# Designing a nanobody against NIF3

The target is the bacterial NGG1p interacting factor NIF3.

Target sequence: MYVLVTFVPPDRTEQVLAALFAAGAGRYGTYDHCAFVSSGEGRFRPLSGADPYIGMVGKDERVREDRIELLVSVDVVDQVLKALRESHPYEEPAIYLFPLDGRVFKS

Starting nanobody, numbered sequentially rather than by an antibody scheme: QLQLVESGGGLVQAGGSMRLSCAASGSGYALADGWHRQAPGKQRELVAAIKNDGTNYDDSVKGRFTISRDNTKNTVYLQMNSLKVEDTAVYYCARLTRARGRGKSYWGQGTQVTVSS

Computed backbone of the complex, before any changes:
């Protein structure tokens, strides 16, 4: 079992969630469409030597983003990652996949 | 892959108007779009930028140039009015995208704008 995390612009959150759910992410027991979404701020600052850039070198950029997190089982993880890459609005999205300790699922 | 293609440049008399277009193709959610220009012997400078929360213009073009975006066509425009000889330059469109904790910029090849007196 994995936790999948990715970051999306807020106007694309529902689109990406729908693709993840259709690929089998967010299933737990007899429930589906299971996810947590938080609103936040992506941050970065270009340094000298960065590629030419709209704006100014040394100026902080702040980007409103939603953080999507949900469970993904091992047997669907590859198809979920494929669906995520196909639906994600960013060309090079941040995607994190964390394995879970099995003790959290003991009854 | 994200690609940007400018069009609409050419020769125009001072006081005239011209509209530049920048068609974007491929995957690449825009954090910002912009137009830059480079005159002979000068450094490339930002002319206008458009983000989700507003627009920004260089002081030399305020009131004369307007940047706009048509998301259904994935196209960015620069409407240039009251053109001056000083506006002569190669104009480049650019897009800032989000790339794994940073930004990434994409540039068109440029279109020549020549303003004659």
């Amino acid at each position: 079992m994995y936790v999948l995390v990715t970051f999306v612009p807020p106007d694309r959150t529902e689109q990406v969630l729908a693709a993840l759910f259709a690929a089998g992410a967010g299933r737990y027991g007899t429930y589906d469409h299971c996810a947590f979404v938080s609103s936040g701020e992506g941050r970065f600052r270009p340094l000298s030597g960065a590629d030419p850039y709209i704006g100014m070198v040394g100026k902080d950029e702040r980007v409103r983003e939603d953080r999507i997190e949900l469970l993904v089982s091992v047997d669907v993880v590859d198809q979920v990652l494929k669906a995520l890459r196909e639906s994600h609005p960013y060309e090079e999205p941040a995607i994190y996949l964390f394995p879970l300790d099995g003790r959290v699922f003991k009854s | 892959q994200l690609q940007l293609v400018e069009s609409g440049g050419g020769l125009v008399q001072a006081g005239g108007s011209m509209r530049l277009s920048c068609a974007a193709s491929g995957s690449g959610y825009a954090l910002a779009d912009g137009w830059h220009r480079q005159a002979p012997g000068k450094q490339r400078e930002l002319v206008a930028a458009i983000k989700n929360d507003g627009t920004n213009y260089d002081d030399s073009v305020k009131g004369r140039f307007t940047i706009s975006r048509d998301n259904t066509k994935n196209t960015v425009y620069l409407q240039m009015n009251s053109l001056k000889v000083e506006d002569t330059a190669v104009y480049y469109c650019a897009r800032l995208t989000r790339a794994r904790g940073r930004g990434k910029s994409y540039w068109g090849q440029g279109t020549q704008v020549t303003v004659s007196s």

Every structure and ranking here comes from computed predictions, and none from measurement.

## CDR1 and the base of CDR3

The first nanobody mutant, S27->I/Y29->W/R98->M/A99->G, ranks lower than the starting design, which remains the incumbent. Originally, binder Y29 lies against target P9, D11, R12, P89 and Y90, hydrogen bonding to D11, while binder R98 forms a salt bridge with target E65. Tryptophan lacks the hydroxyl and methionine the charge, which may matter, but the mutant cannot be placed reliably on the target.

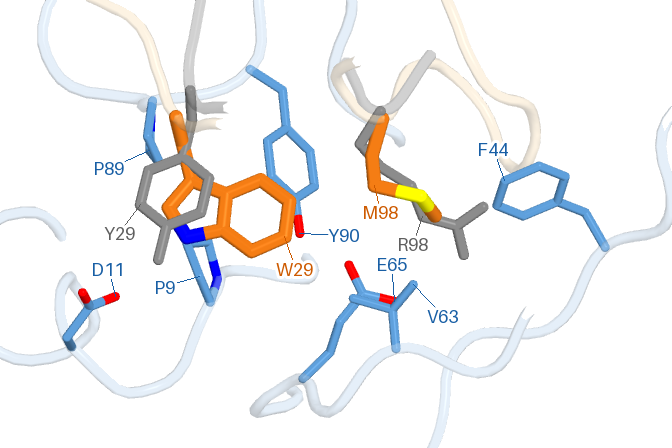
Y29->W and R98->M near target D11, E65 and Y90, with old side chains gray, new ones orange and target residues blue. The close-ups each come from a single predicted structure, whose polar contacts are dashed; only those that persist from model to model count as bonds in the text.

With A94->F/R95->Y, predicted affinity is much lower. Binder A94 rests against target I54, which binder R95 only grazes. Two aromatic rings may crowd the base of CDR3, although no dependable pose is available to confirm this.

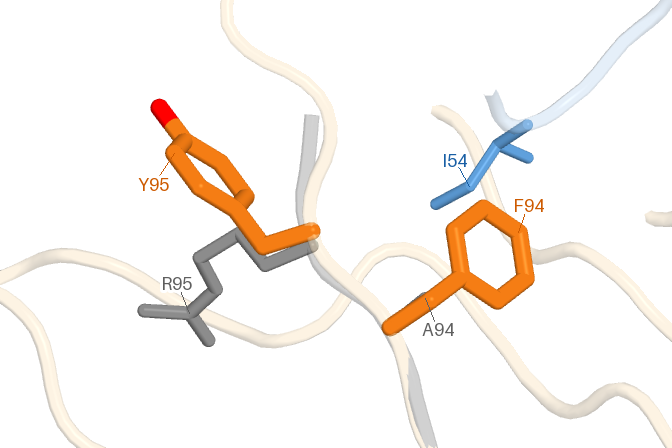
R95->Y and A94->F near target I54, with the mutant laid onto the earlier design's pose.

Y29->R/A32->K/L96->H/R100->L is less likely to bind, by the model. It replaces Y29 again and puts polar histidine where binder L96 meets target Y53 and I54. Poorer hydrophobic packing is plausible, but the new arrangement is uncertain.

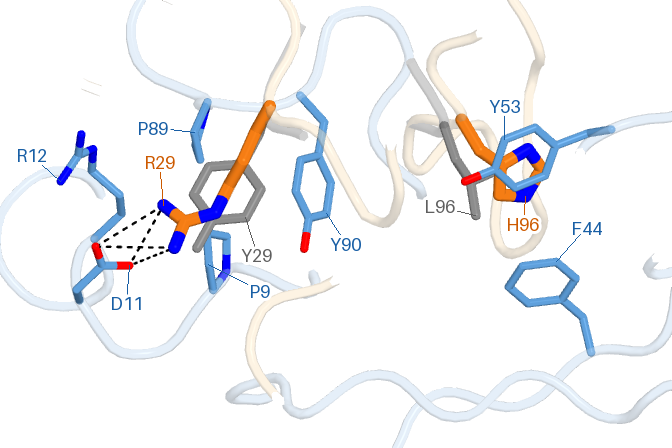
Y29->R and L96->H near target P9, D11, Y53 and Y90.

## CDR3 and the target's strands

L31->Y/A99->M/R100->H/G101->L ranks higher and becomes the incumbent. The pose shifts, and binder Y31 hydrogen bonds to target E61, which a leucine side chain cannot do. Binder M99 extends along target Y90, E91 and E92, and binder L101 meets target G42. Position 100 trades a backbone hydrogen bond with target E92 for packing against target F7, E65 and A94 and a hydrogen bond to E65. Together these gains appear to outweigh losses that include binder R98's salt bridge.

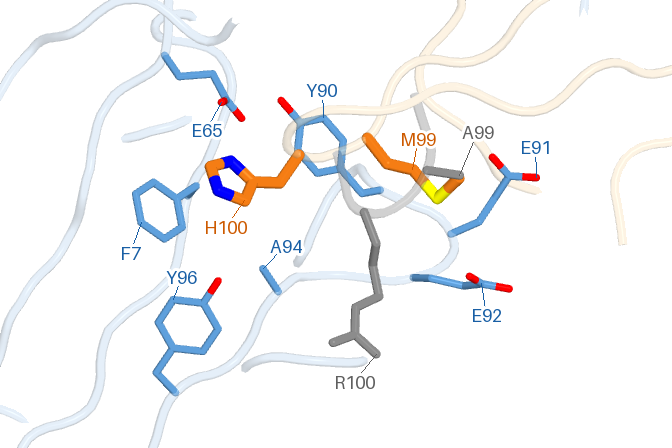
R100->H and A99->M near target F7, E65, Y90 and E92, with the old binder laid onto the new pose.

G28->S/L101->F ranks far below this new incumbent. Binder F101 lies against target A94 instead of G42, and binder S28 makes no stable contact. Binder R98 recovers its salt bridge, but T97 loses its hold on target E91, suggesting that the ring may displace CDR3.

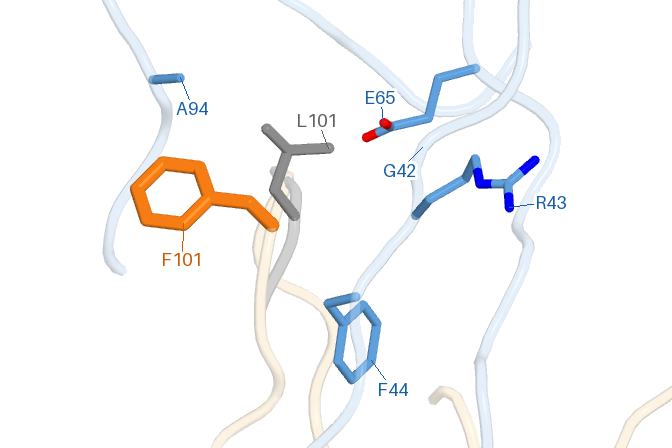
L101->F near target G42, F44 and A94.

For Y31->L/A32->S/R98->Y/H100->R, predicted affinity is far lower. The mutant reverses two of the accepted mutations, removing the side chains that hydrogen bond to target E61 and E65. That may explain the decline, though four mutations and an unresolved pose leave the cause open.

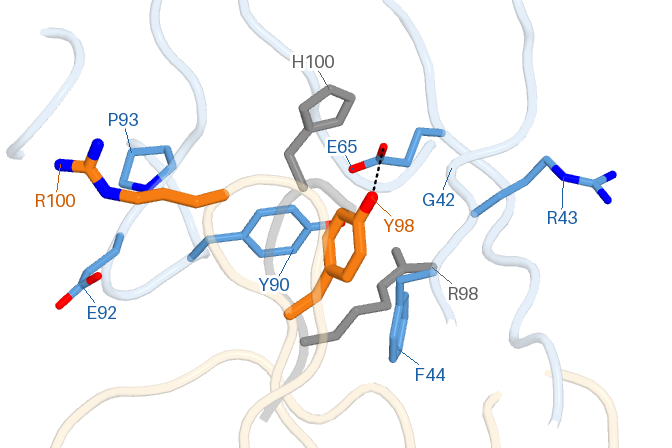
R98->Y and H100->R near target F44, E65, Y90 and E92.

R98->L/G103->R is more likely to bind, by the model, and both mutations are carried forward. Binder position 98 gives up hydrogen bonds to target Y90 and the R64 backbone, and its leucine settles among target F44, V63 and Y90, a largely nonpolar group. Where glycine had no lasting contact, binder R103 lies along target F44, P46 and M56, hydrogen bonds to the M56 backbone and forms a salt bridge with E61. Either mutation could supply the gain.

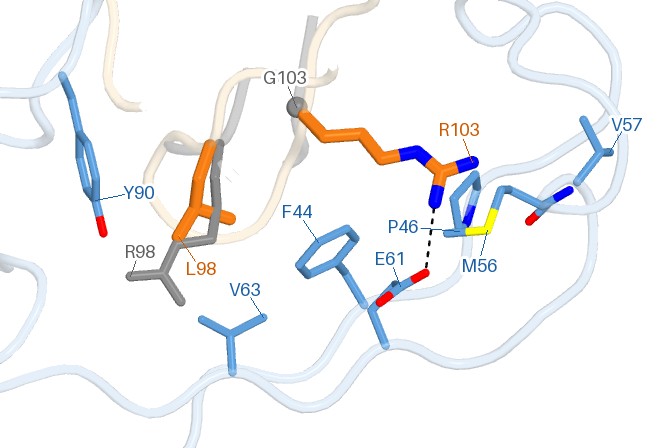
R98->L and G103->R near target F44, M56, E61, V63 and Y90.

## The CDR3 tip and neighboring CDR1

M99->G/L101->Y/R102->Y/R103->G ranks much lower. The glycines surrender most of the packing of binder M99 and R103, along with the latter's salt bridge. Binder Y101 hydrogen bonds to target Y96, and binder Y102 replaces a salt bridge to target E92 with hydrogen bonding and packing, but these contacts apparently do not compensate.

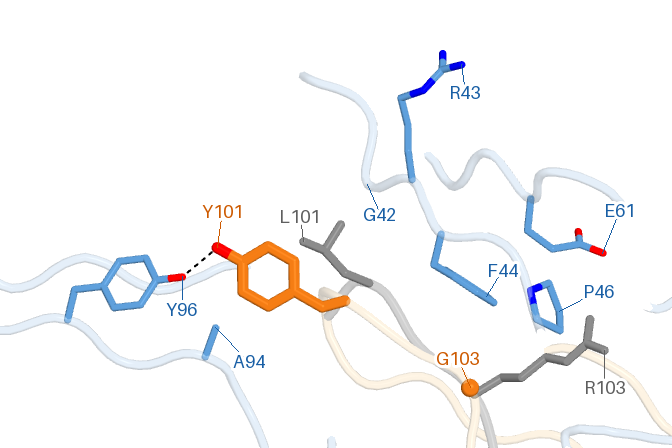
R103->G and L101->Y near target G42, F44, E61 and Y96.

Under G28->Y/Y29->N/Y31->E/R103->K, the nanobody is far less likely to bind, by the model. The small binder N29 only brushes the target P9, P89 and Y90 surface that tyrosine covered. Binder E31 loses contact, perhaps repelled by target E61. Since binder K103 preserves the salt bridge to that glutamate, the CDR1 losses seem the likelier cause.

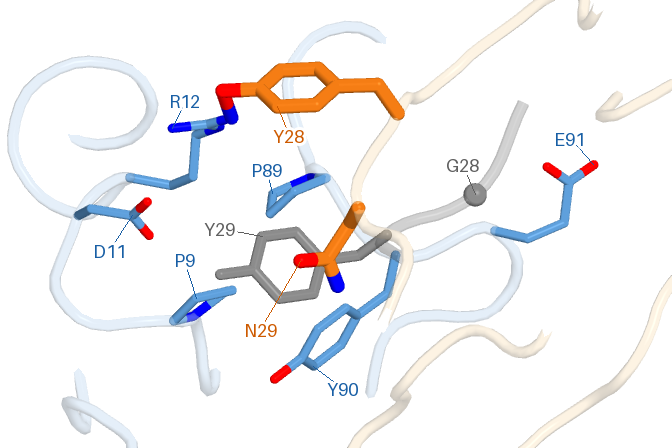
Y29->N and G28->Y near target P9, D11, R12 and P89.

L98->Y/L101->F has lower predicted affinity. Binder Y98 keeps leucine's partners and adds a hydrogen bond to target E65, whereas binder F101 leaves target G42 and merely skims R43 and F44. An added hydrogen bond need not improve a design when packing is lost nearby.

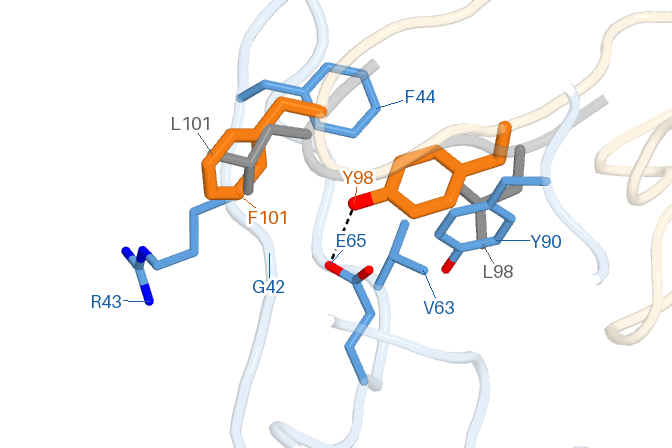
L98->Y and L101->F near target G42, F44, E65 and Y90.

The model places H100->R/R103->F below the incumbent. Binder R100 retains its position against target F7 and A94 and forms a salt bridge with E65. Binder F103 still covers target F44, P46 and M56, but loses the bonds to E61 and the M56 backbone. That loss may count, or histidine may fit position 100 better, and the contacts do not settle which.

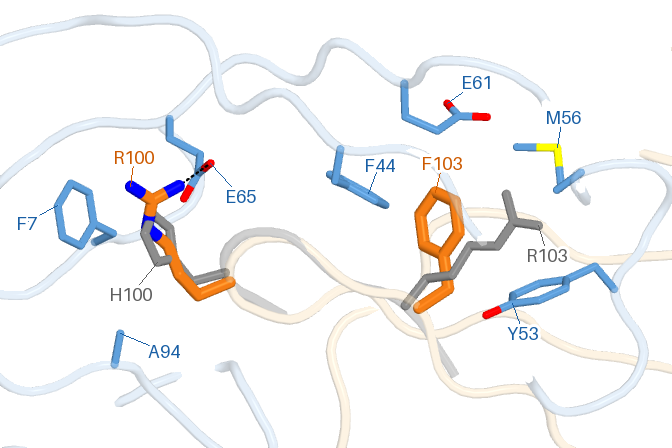
R103->F and H100->R near target F7, F44, E61 and E65.

## The flanks of CDR3 and the target's loops

G28->S/L96->G/M99->G/S105->D ranks far lower. The new glycines remove the side chains that met target Y53 and target Y90 and E92, and may also make CDR3 more flexible. Binder D105 now touches target Y53, but a charged group is probably a poor substitute for leucine's nonpolar surface.

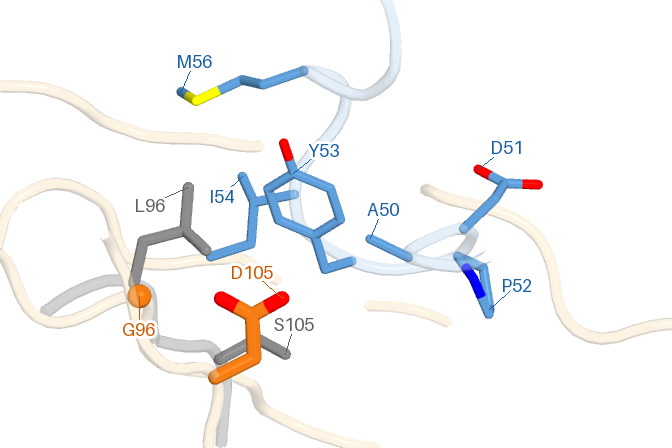
S105->D and L96->G near target D51, Y53 and I54.

With L96->V/L101->F/R102->Y/R103->S, predicted affinity falls steeply. Binder V96 still reaches target Y53, but F101 again leaves target G42. Binder Y102 and S103 keep contact with target E92 and F44, respectively, while both arginine salt bridges disappear. The cost may be spread across the loop tip.

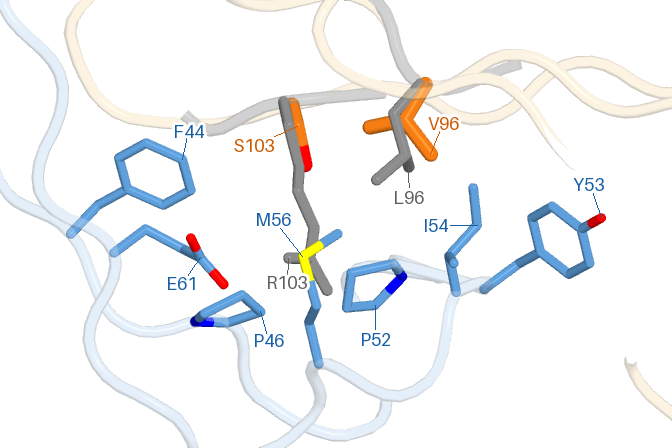
R103->S and L96->V near target F44, Y53, M56 and E61.

Y31->F/A94->D/L96->I/L101->V is less likely to bind, by the model. Binder I96 and V101 preserve the contacts with target Y53 and G42. Lacking a hydroxyl, however, binder F31 loses the hydrogen bond to target E61, and binder D94 drops alanine's contact with target Y53. These two mutations are the more plausible causes.

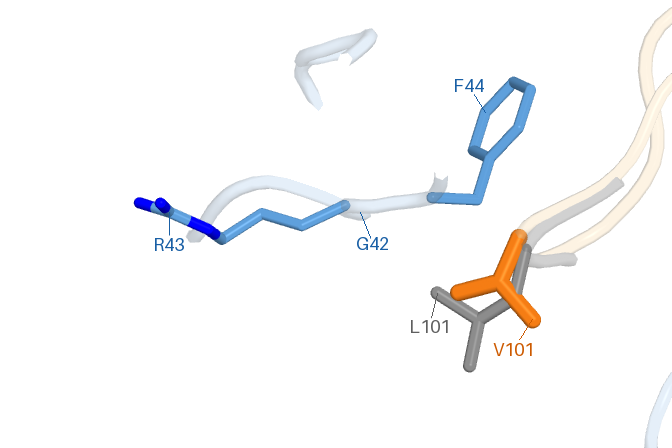
L101->V near target G42, R43 and F44.

A94->V/L98->F/S105->V/Y106->W ranks lower. Although larger than leucine, binder F98 loses target F44, and binder W106 touches target E91 without tyrosine's hydrogen bond. The unchanged binder Y31 also parts from target E61 and V63, so the extra bulk may disturb the fit beyond the mutated sites.

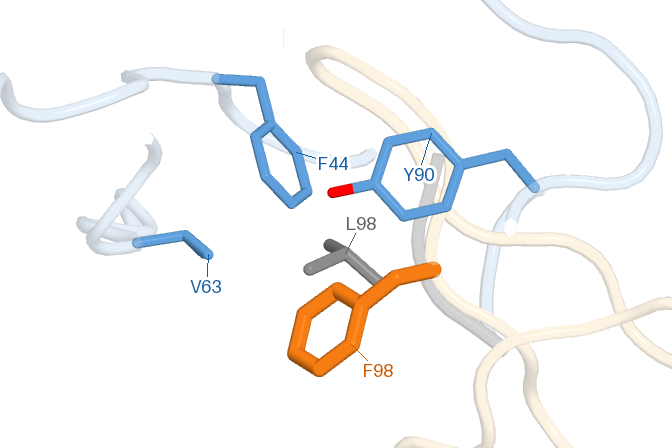
L98->F near target F44, V63 and Y90.

M99->F/S105->Y lowers the predicted affinity. Binder Y105 gains packing against target D51 and Y53, but binder F99 exchanges target Y90 for E91, and binder T97 loses its hydrogen bond to that glutamate. Flexible methionine may follow this surface better than a rigid ring.

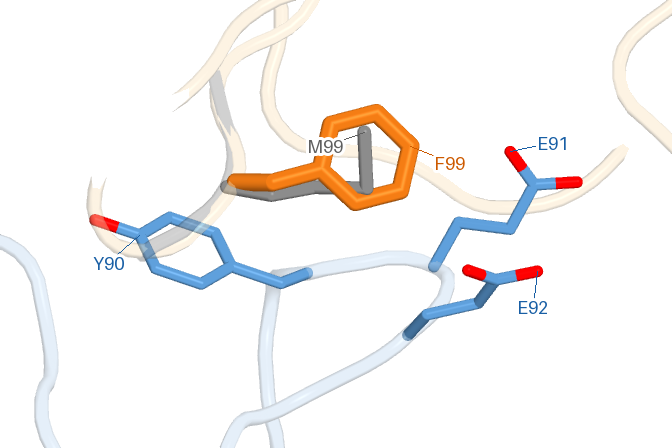
M99->F near target Y90, E91 and E92.

A30->V/G54->S/R103->V/K104->R ranks higher and replaces the incumbent. Binder R104 forms salt bridges with target E91 and E92, where lysine made only glancing contact. Binder V103 stays against target F44 and M56, and binder K51 takes over the salt bridge to target E61. Neither V30 nor S54 of the binder makes a stable contact, so the CDR3 pair offers the simplest explanation, though no mutation is tested alone.

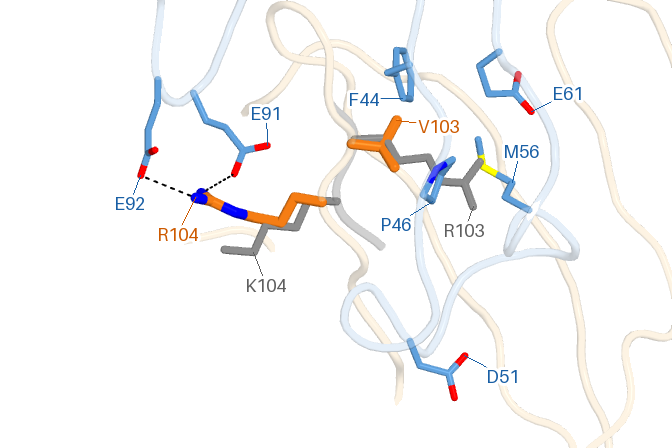
R103->V and K104->R near target F44, M56, E91 and E92.

## The whole interface

This last incumbent is the best design overall. It ranks far above the start, has a confidently predicted interface, and carries A30->V/L31->Y/G54->S/R98->L/A99->M/R100->H/G101->L/G103->V/K104->R.

Final sequence: QLQLVESGGGLVQAGGSMRLSCAASGSGYVYADGWHRQAPGKQRELVAAIKNDSTNYDDSVKGRFTISRDNTKNTVYLQMNSLKVEDTAVYYCARLTLMHLRVRSYWGQGTQVTVSS

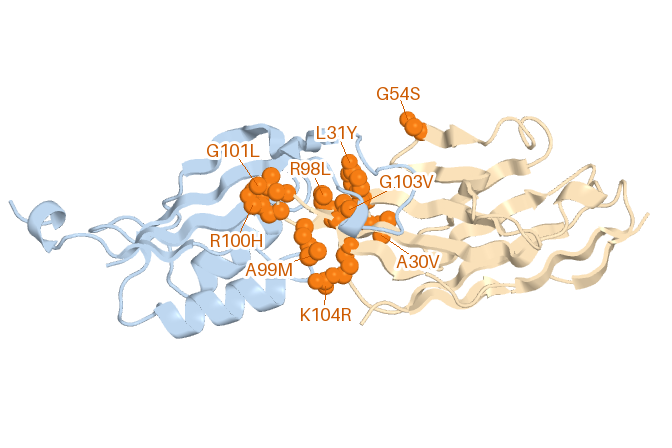
The final complex, with the target pale blue, the binder pale orange and side chains that differ from the start as orange spheres.

The predictions favor a binder that covers NIF3's nonpolar patches and offers polar partners to the glutamates around them. In CDR1, they favor tyrosine at 29, against the target's P9 and P89 loops and bonded to D11, and at 31, bonded to target E61. In CDR3, they favor aliphatic side chains: L96 against target Y53, I54 and M56, L98 among target F44, V63 and Y90, M99 along target Y90 and E92, and L101 over target G42. Binder position 103 covers target F44 and M56, with valine or arginine each appearing in an improved design.

Among the polar contacts, binder H100 pairs with target E65, binder K51 with target E61, and binder T97, R102, R104 and Y106 with the target's E91 and E92 loop. The binder's framework adds H36 and L46 against target I54, and W107 against target P52.

Because the mutations come in groups, advice on single positions remains an inference. With that limit, the predictions disfavor designs that replace the binder's CDR1 tyrosines, enlarge its A94, put glycine at 96 or 99, or place aromatic rings at 98, 99 or 101.